# Mutating a helical minibinder against an initiator Rep protein domain

An isoleucine on a loop near the start of the target chain lay between the two helices of the starting binder, touched by side chains from both. The target was an initiator Rep protein domain-containing protein, and the binder a 93-residue minibinder.

Target sequence: MLQSPSSKLYQPKILQLHIINNAVYINNVKVVSEHSRMRLKIFHILLDQFLQDFKNGLPPEKYKFFDINQLAELLGIDSTTQNLEQKVRRPLNKMQQTIRESLSNELGIECNDVIESIGWPGYTGRDYGYRLNPFILSLSVAKPECTPCLSI

Starting binder: NNLSAAEKQMADFKKQFKKLTEKDAKLAEKYMKLYDKLRKAIKKSGKDSPEVKKLLKEIEKLAKEMIENKNHYWELLARFKAFKKSLKEAKKQ

Backbone model:
Amino acid sequence: MLQSPSSKLYQPKILQLHIINNAVYINNVKVVSEHSRMRLKIFHILLDQFLQDFKNGLPPEKYKFFDINQLAELLGIDSTTQNLEQKVRRPLNKMQQTIRESLSNELGIECNDVIESIGWPGYTGRDYGYRLNPFILSLSVAKPECTPCLSI
Amino acid sequence: NNLSAAEKQMADFKKQFKKLTEKDAKLAEKYMKLYDKLRKAIKKSGKDSPEVKKLLKEIEKLAKEMIENKNHYWELLARFKAFKKSLKEAKKQ
């Protein structure tokens, strides 16, 4: 037998992302509530960059990561007077946990990297980069923000 | 002449983008409906039920079709970027 169980035709599940009434849905499951103000702000920062990288035609491995200092700046959080671990990293990690649990509980989908994190070599290990995972997340290309300029 | 040819090629790109984006929208709507059915079936009959297994098979088939269409969209986008670059180069000459 030349084929192993790991080479079985498991088809990837597309995690289809969409926003309805200010709430975030993945595969028609609400994963970020419209009432989760800070989590939504963080998610939209990541989403805006994801869309920009998509429109620029970047290969998935080149999509931008943000560290917590960059996220704090975009959120208007003063890093000199506020605890970024509590104000940025903890809400981000809790959001990722909630997304994972929602997909597992509602759909039986086991995925813990919808928000992808990467540690920086040579750093203390506290300077992680974060992005929406371009290898597993999909958006409808019919959305206007995804359409290239079709004028001469 | 070159302007007429460029306009014809642009119209062709618009047509192809429209076709792929319309197909993507239809597939995405169908995909969301299948996942809603899956969520309900898991709740009513359990994750190992025949209904859930059938829906997972349908979802897998649809996901293959969606991936294929997205790959065609990426190929078209790459061709379109090359076309726009060649127009810029020709205008400089």

All structures and shifts in binding described here came from computation, not from experiment. Each candidate added one mutation to the incumbent, the best design up to that point, and was compared with it.

## Glutamate in place of Asp24

Asp24, on the binder's first helix, hydrogen-bonded to the target's Ser140 and to the backbone of Val141, and also rested against that valine. Glutamate in its place made a far poorer predicted binder, with no reliable placement on the target. Glutamate keeps the negative charge but carries it one carbon farther out, which may have spoiled the geometry of those short-range bonds.

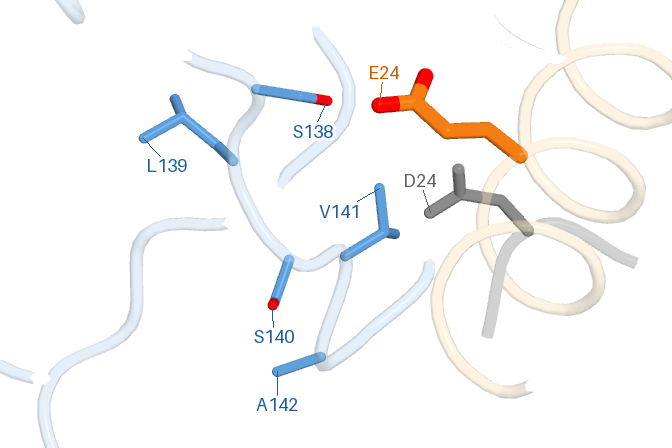
Glutamate in place of Asp24 near the target's Ser140 and Val141, with the old side chain gray, the new one orange and target residues blue. Throughout, dashed lines are the polar contacts of just the one model drawn; some don't hold up in repeat predictions, and the text doesn't count them.

## Asparagine in place of Asp24

The next candidate put asparagine at the same position, keeping the length of the side chain that reached Ser140 and Val141 but removing its charge. It too was a much poorer predicted binder, and its bound structure was uncertain. Asparagine turns one hydrogen-bond acceptor into a donor. Together, these mutations suggested that the site needed both aspartate's short reach and its carboxylate.

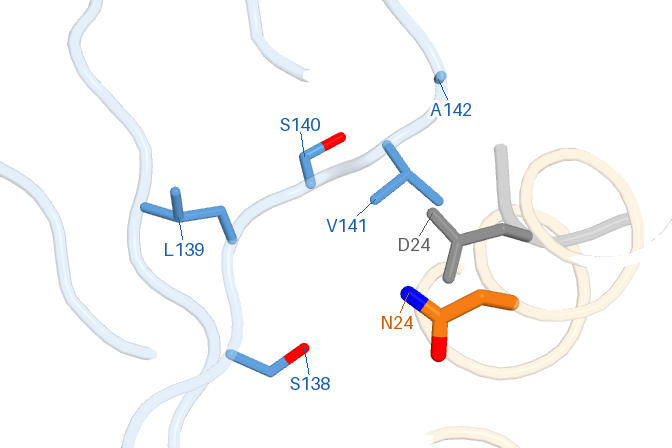
Asparagine in place of Asp24, beside target residues Ser138 through Ala142.

## Phenylalanine in place of Met66

Met66, on the binder's second helix, lay against the target's Ile14, the loop isoleucine between the helices. With phenylalanine there, the candidate was a poorer predicted binder and had no dependable bound arrangement. Both residues are hydrophobic, but methionine can bend around a branched neighbor, whereas a rigid ring may not have fitted the space.

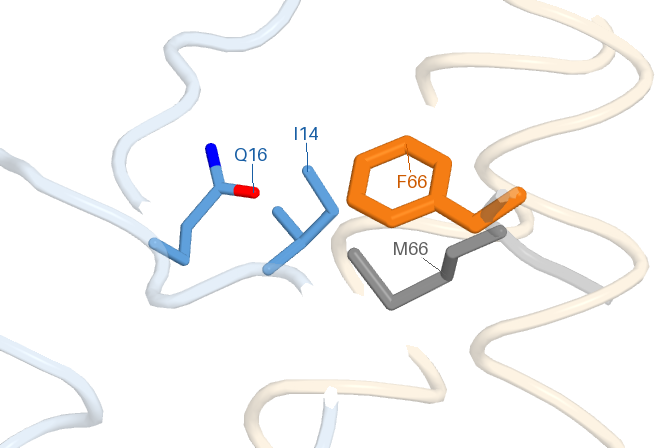
Phenylalanine in place of Met66, with the target's Ile14 and Gln16.

## Glutamine in place of Tyr73

Farther along the second helix, Tyr73 leaned on the target's Val141 and hydrogen-bonded to the backbone of Cys146. Putting glutamine in its place produced a far poorer predicted binder, whose position on the target was unresolved. Glutamine can form hydrogen bonds, but it probably could not replace the ring's broad nonpolar face or reach as far as its hydroxyl.

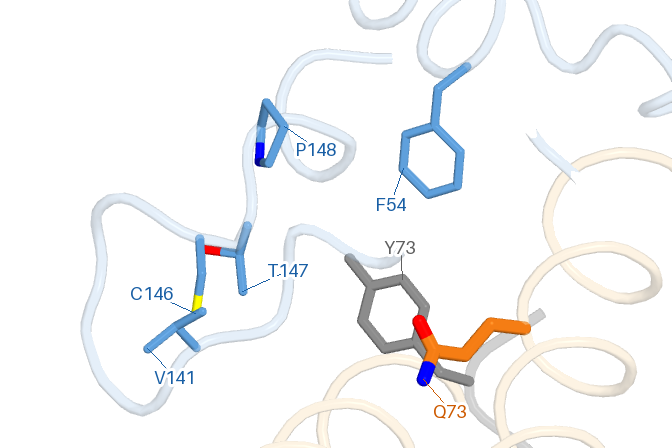
Glutamine in place of Tyr73, among the target's Phe54, Val141, Cys146 and Pro148.

## Leucine in place of Tyr35

The binder's Tyr35, on the first helix, touched the target's Asn27 and Leu107. The candidate with leucine in its place was a much poorer predicted binder and yielded no trustworthy complex. Hydrophobicity alone seemed insufficient: spanning a polar loop residue and a nonpolar helix residue may have required tyrosine's long, flat side chain.

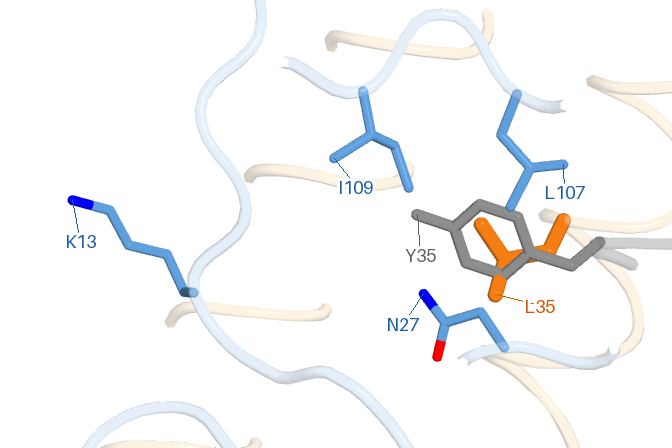
Leucine in place of Tyr35, near the target's Asn27, Leu107 and Ile109.

## Asparagine in place of Lys70

From the second helix, Lys70 made hydrogen bonds to the target's Ser138 and the backbone of Leu139. Asparagine in its place gave a far poorer predicted binder, with no clear way of sitting on the target. Lysine offers a charged donor at the end of a long, flexible arm, and a short, neutral amide probably could not substitute.

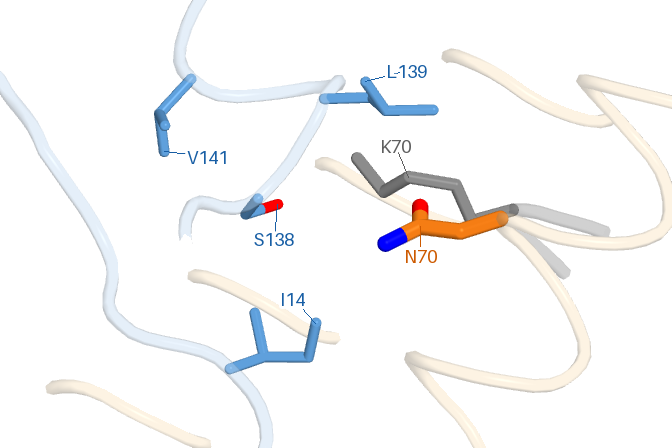
Asparagine in place of Lys70, with the target's Ser138, Leu139 and Val141.

## Serine in place of Glu60

Glu60, earlier in the binder's second helix, had no lasting contact with the target. Serine in its place made a poorer predicted binder. The serine made no stable contact either, so the interface did not explain the result. Glutamate favors helices and can pair with nearby lysines, so the cost may have arisen within the binder.

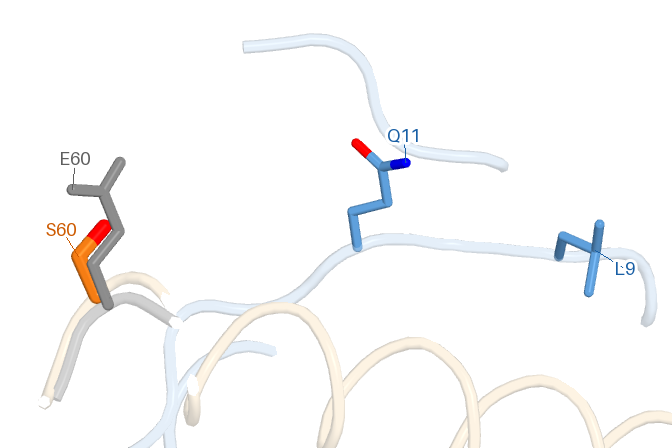
Serine in place of Glu60, near the target's Leu9 and Gln11.

## Phenylalanine in place of Thr21

Thr21, on the binder's first helix, rested against the target's Val141 and Ala142. With phenylalanine in its place, the candidate was a far better predicted binder and became the incumbent.

The ring settled against the target's Phe54, Leu139 and Thr147, and the binder shifted. Its Asp24 let go of Val141, instead touching Leu139 and bonding to the backbone of Ser140. Its Lys70 gained a bond to the backbone of the target's Pro134, while its Phe17 lost contact with Pro148. The likeliest source of the gain was burial of a large ring against a hydrophobic patch that threonine was too small to reach, though the rearranged contacts may have contributed.

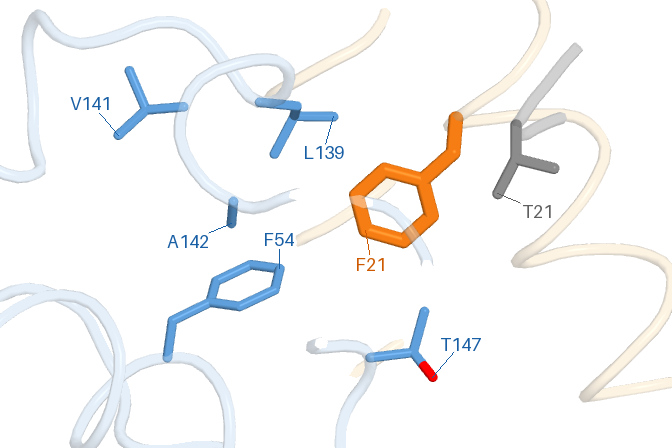
Phenylalanine in place of Thr21, among the target's Phe54, Leu139, Val141, Ala142 and Thr147.

## Glutamate in place of Asp24, with Phe21 present

In the new incumbent, Asp24 lay against the target's Leu139 and bonded to the backbone of Ser140. Glutamate was tried in this altered setting. The result was again a far poorer predicted binder that could not be placed with confidence. Although aspartate's partners had changed, there still appeared to be little tolerance for a longer side chain.

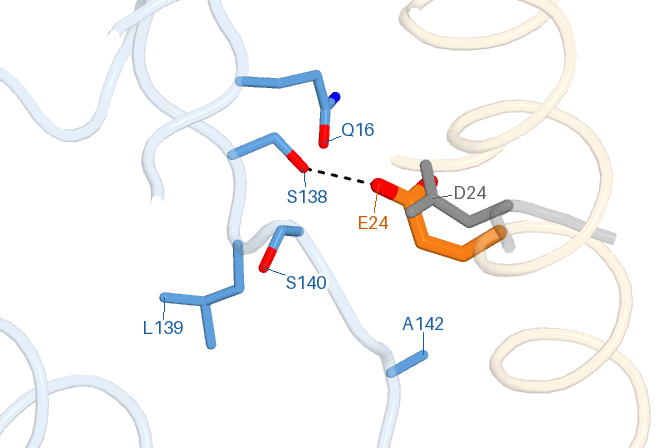
Glutamate in place of Asp24, near the target's Gln16, Leu139 and Ser140.

## Proline in place of Tyr35

The binder's Tyr35 now touched the target's Ile109 as well as Asn27 and Leu107. Proline in its place made a much poorer predicted binder, lacking a credible bound structure. Like leucine, it removed the aromatic ring. Proline also has no backbone amide hydrogen, so it may additionally have distorted the first helix.

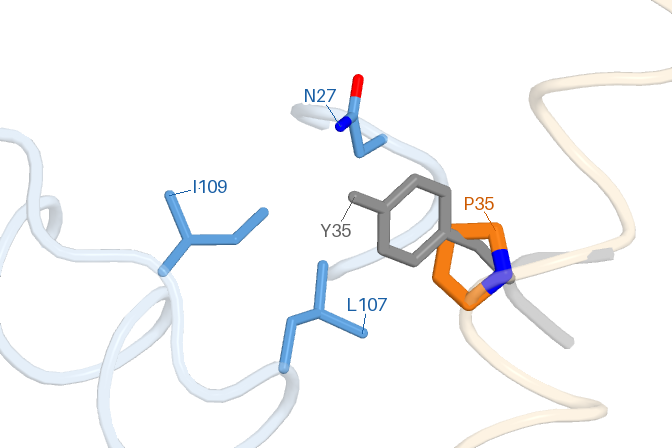
Proline in place of Tyr35, with the target's Asn27, Leu107 and Ile109.

## Arginine in place of Lys54

Lys54, on the binder's second helix, made no sustained contact with the target. With arginine there, the candidate was about as good a predicted binder as the incumbent, which was retained. Arginine also stayed clear of the target, although the binder's Tyr31 picked up a contact with the target's Gln16. Exchanging one positive side chain for another away from the interface probably altered little.

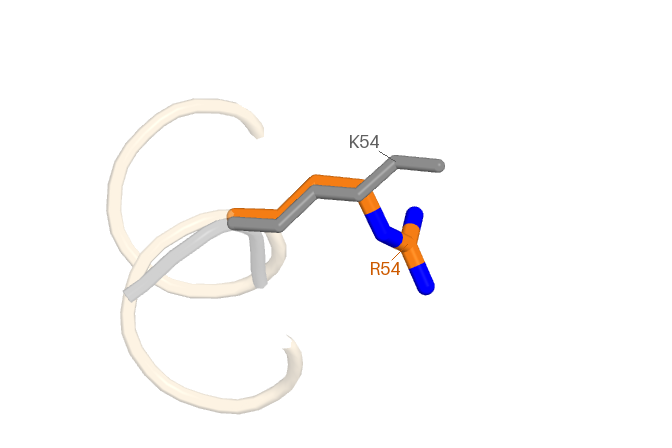
Arginine in place of Lys54, with no target residue close enough to be drawn.

## Tyrosine in place of Ala25

The binder's Ala25 sat next to Asp24 and had no regular partner on the target. The candidate carrying tyrosine there was a far poorer predicted binder, and no convincing complex emerged. A position without contacts does not necessarily have spare room: the ring may have crowded the target near Ser140 or disturbed the binder's own packing.

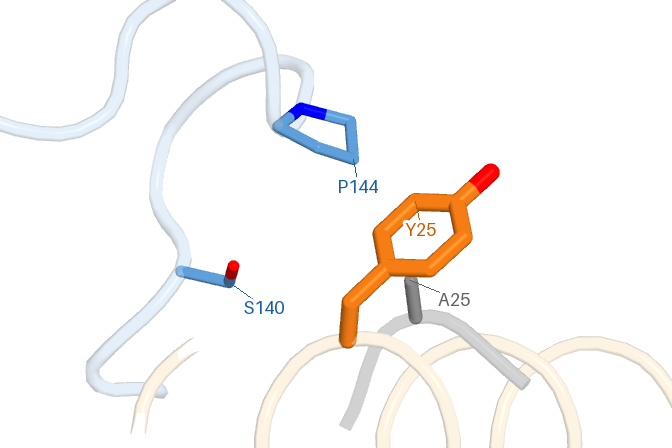
Tyrosine in place of Ala25, near the target's Ser140 and Pro144.

## Phenylalanine in place of Ala63

Ala63, on the binder's second helix, only grazed the target's Ile14. Phenylalanine in its place gave a much poorer predicted binder with an uncertain position on the target. As at position 66, a ring beside this loop may have been too bulky, keeping the helices from lying close.

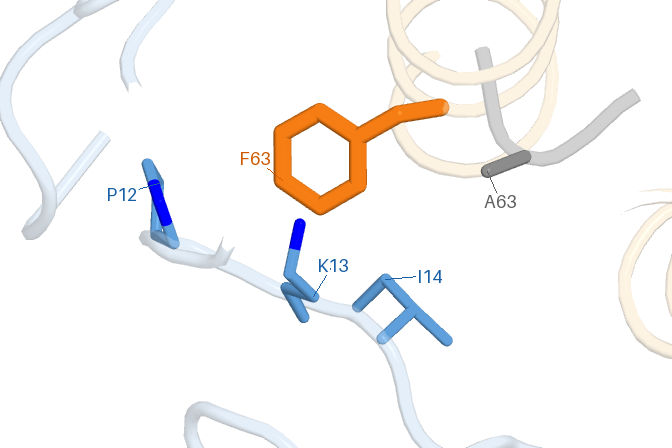
Phenylalanine in place of Ala63, beside the target's Pro12, Lys13 and Ile14.

## Leucine in place of Ile67

One helical turn along, the binder's Ile67 touched the target's Pro12 and Ile14. Leucine in its place made a better predicted binder, and this candidate took over as the incumbent, retaining Phe21.

Leucine lay against the target's Lys13 instead. Elsewhere, the binder's Tyr31, Leu38 and Lys47 gained contacts with the target's Gln16, Leu107 and Gly108, respectively. Leucine has the same size as isoleucine but branches farther from the backbone and suits a helix better, which may have let the binder settle more closely.

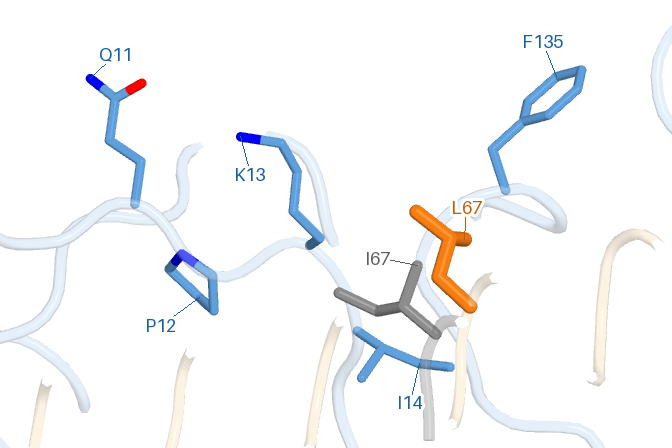
Leucine in place of Ile67, with the target's Pro12, Lys13, Ile14 and Phe135.

## Lysine in place of Asp12

Asp12, early in the binder's first helix, had no persistent contact with the target. Lysine in its place left the candidate neither a better nor a poorer predicted binder, and the incumbent stood. The lysine found no partner either, so the reversed charge was probably too remote to matter.

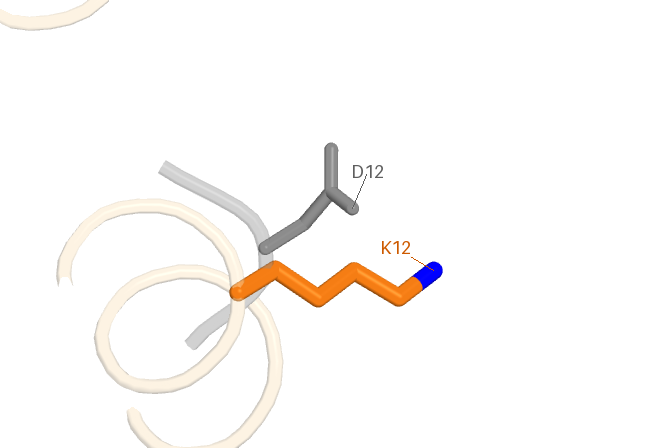
Lysine in place of Asp12, with no target residue near enough to appear.

## Glutamate in place of Ala28

On the first helix, Ala28 lightly brushed the target's Gln16 and Ser140. The candidate with glutamate there was a poorer predicted binder.

The new residue hydrogen-bonded to the target's Gln16, Ser138 and Ser140, including the backbone of Ser140. However, the binder's Asp24 lost its own bond to that backbone, Leu38 left the target's Leu107, and Glu60 lost a contact with the target's Tyr10. Glutamate may have competed with Asp24, and its new bonds may not have repaid the cost of stripping water from a charged group.

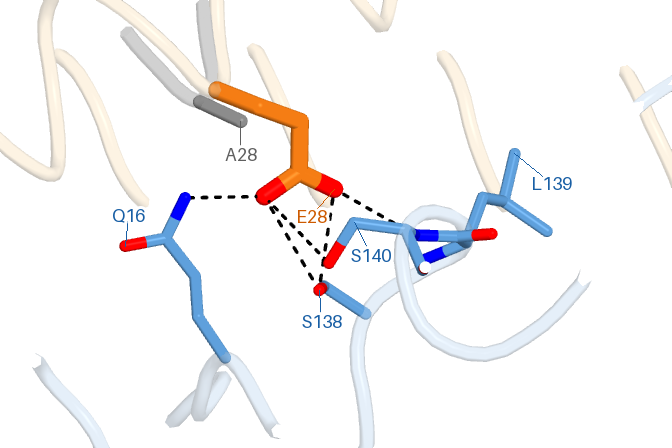
Glutamate in place of Ala28, among the target's Gln16, Ser138, Leu139 and Ser140.

## Methionine in place of Glu60

In the incumbent, the binder's Glu60 rested against the target's Tyr10. Methionine in its place made a poorer predicted binder. It touched the target's Pro12 instead, while the binder's Leu56, Leu38 and Lys47 lost their respective contacts with Tyr10, Leu107 and Gly108. Methionine suits helices well, so helix preference alone could not explain both this result and serine's. Loss of the negative charge was a possible common cause.

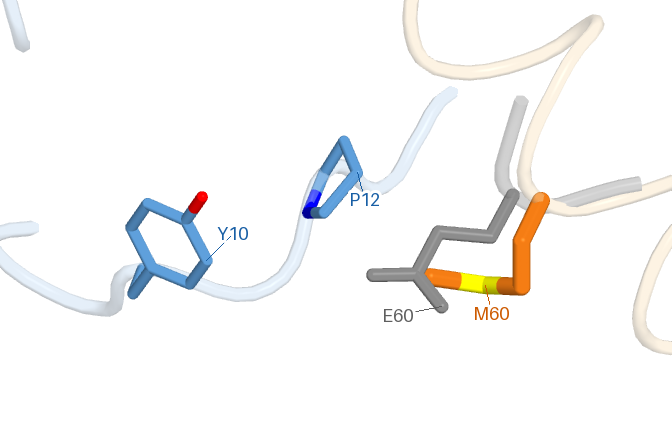
Methionine in place of Glu60, near the target's Tyr10 and Pro12.

## What the predictions favored

The best design carried phenylalanine in place of Thr21 and leucine in place of Ile67. It was a far better predicted binder than the starting design, with a confidently modelled interface.

Final binder: NNLSAAEKQMADFKKQFKKLFEKDAKLAEKYMKLYDKLRKAIKKSGKDSPEVKKLLKEIEKLAKEMLENKNHYWELLARFKAFKKSLKEAKKQ

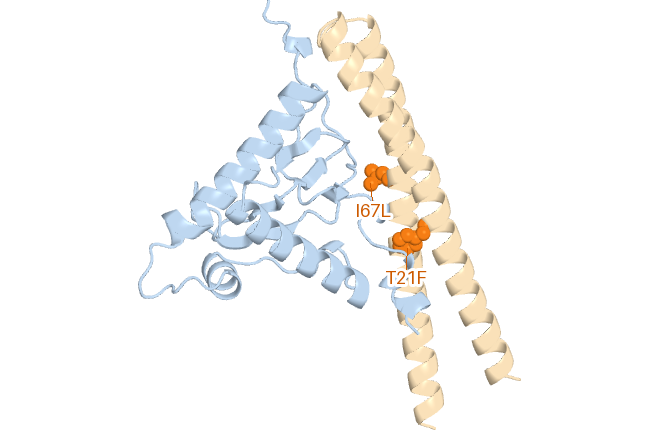
The final complex, with the target pale blue, the binder pale orange and the side chains that differ from the start as orange spheres.

The predictions favored aromatic side chains over the target's hydrophobic patches. The binder's Phe21 and Tyr73 both met the target's Phe54 and Leu139, while its Tyr35 covered Asn27, Leu107 and Ile109. Along the target's Pro12 to Ile14 loop, small or aliphatic residues were preferred: alanine at binder position 63, methionine at 66 and leucine at 67.

The polar positions appeared to need an exact reach and charge. The binder's short Asp24 bonded to the backbone of the target's Ser140, and its long Lys70 to the backbones of Pro134, Phe135 and Leu137. Glutamate was preferred at binder position 60, for less certain reasons, while the mutations at 12 and 54 made little difference.

The predictions argued against rings at binder positions 25, 63 and 66, against removing the rings at 35 and 73, and against a second carboxylate near Asp24, even one that formed hydrogen bonds of its own.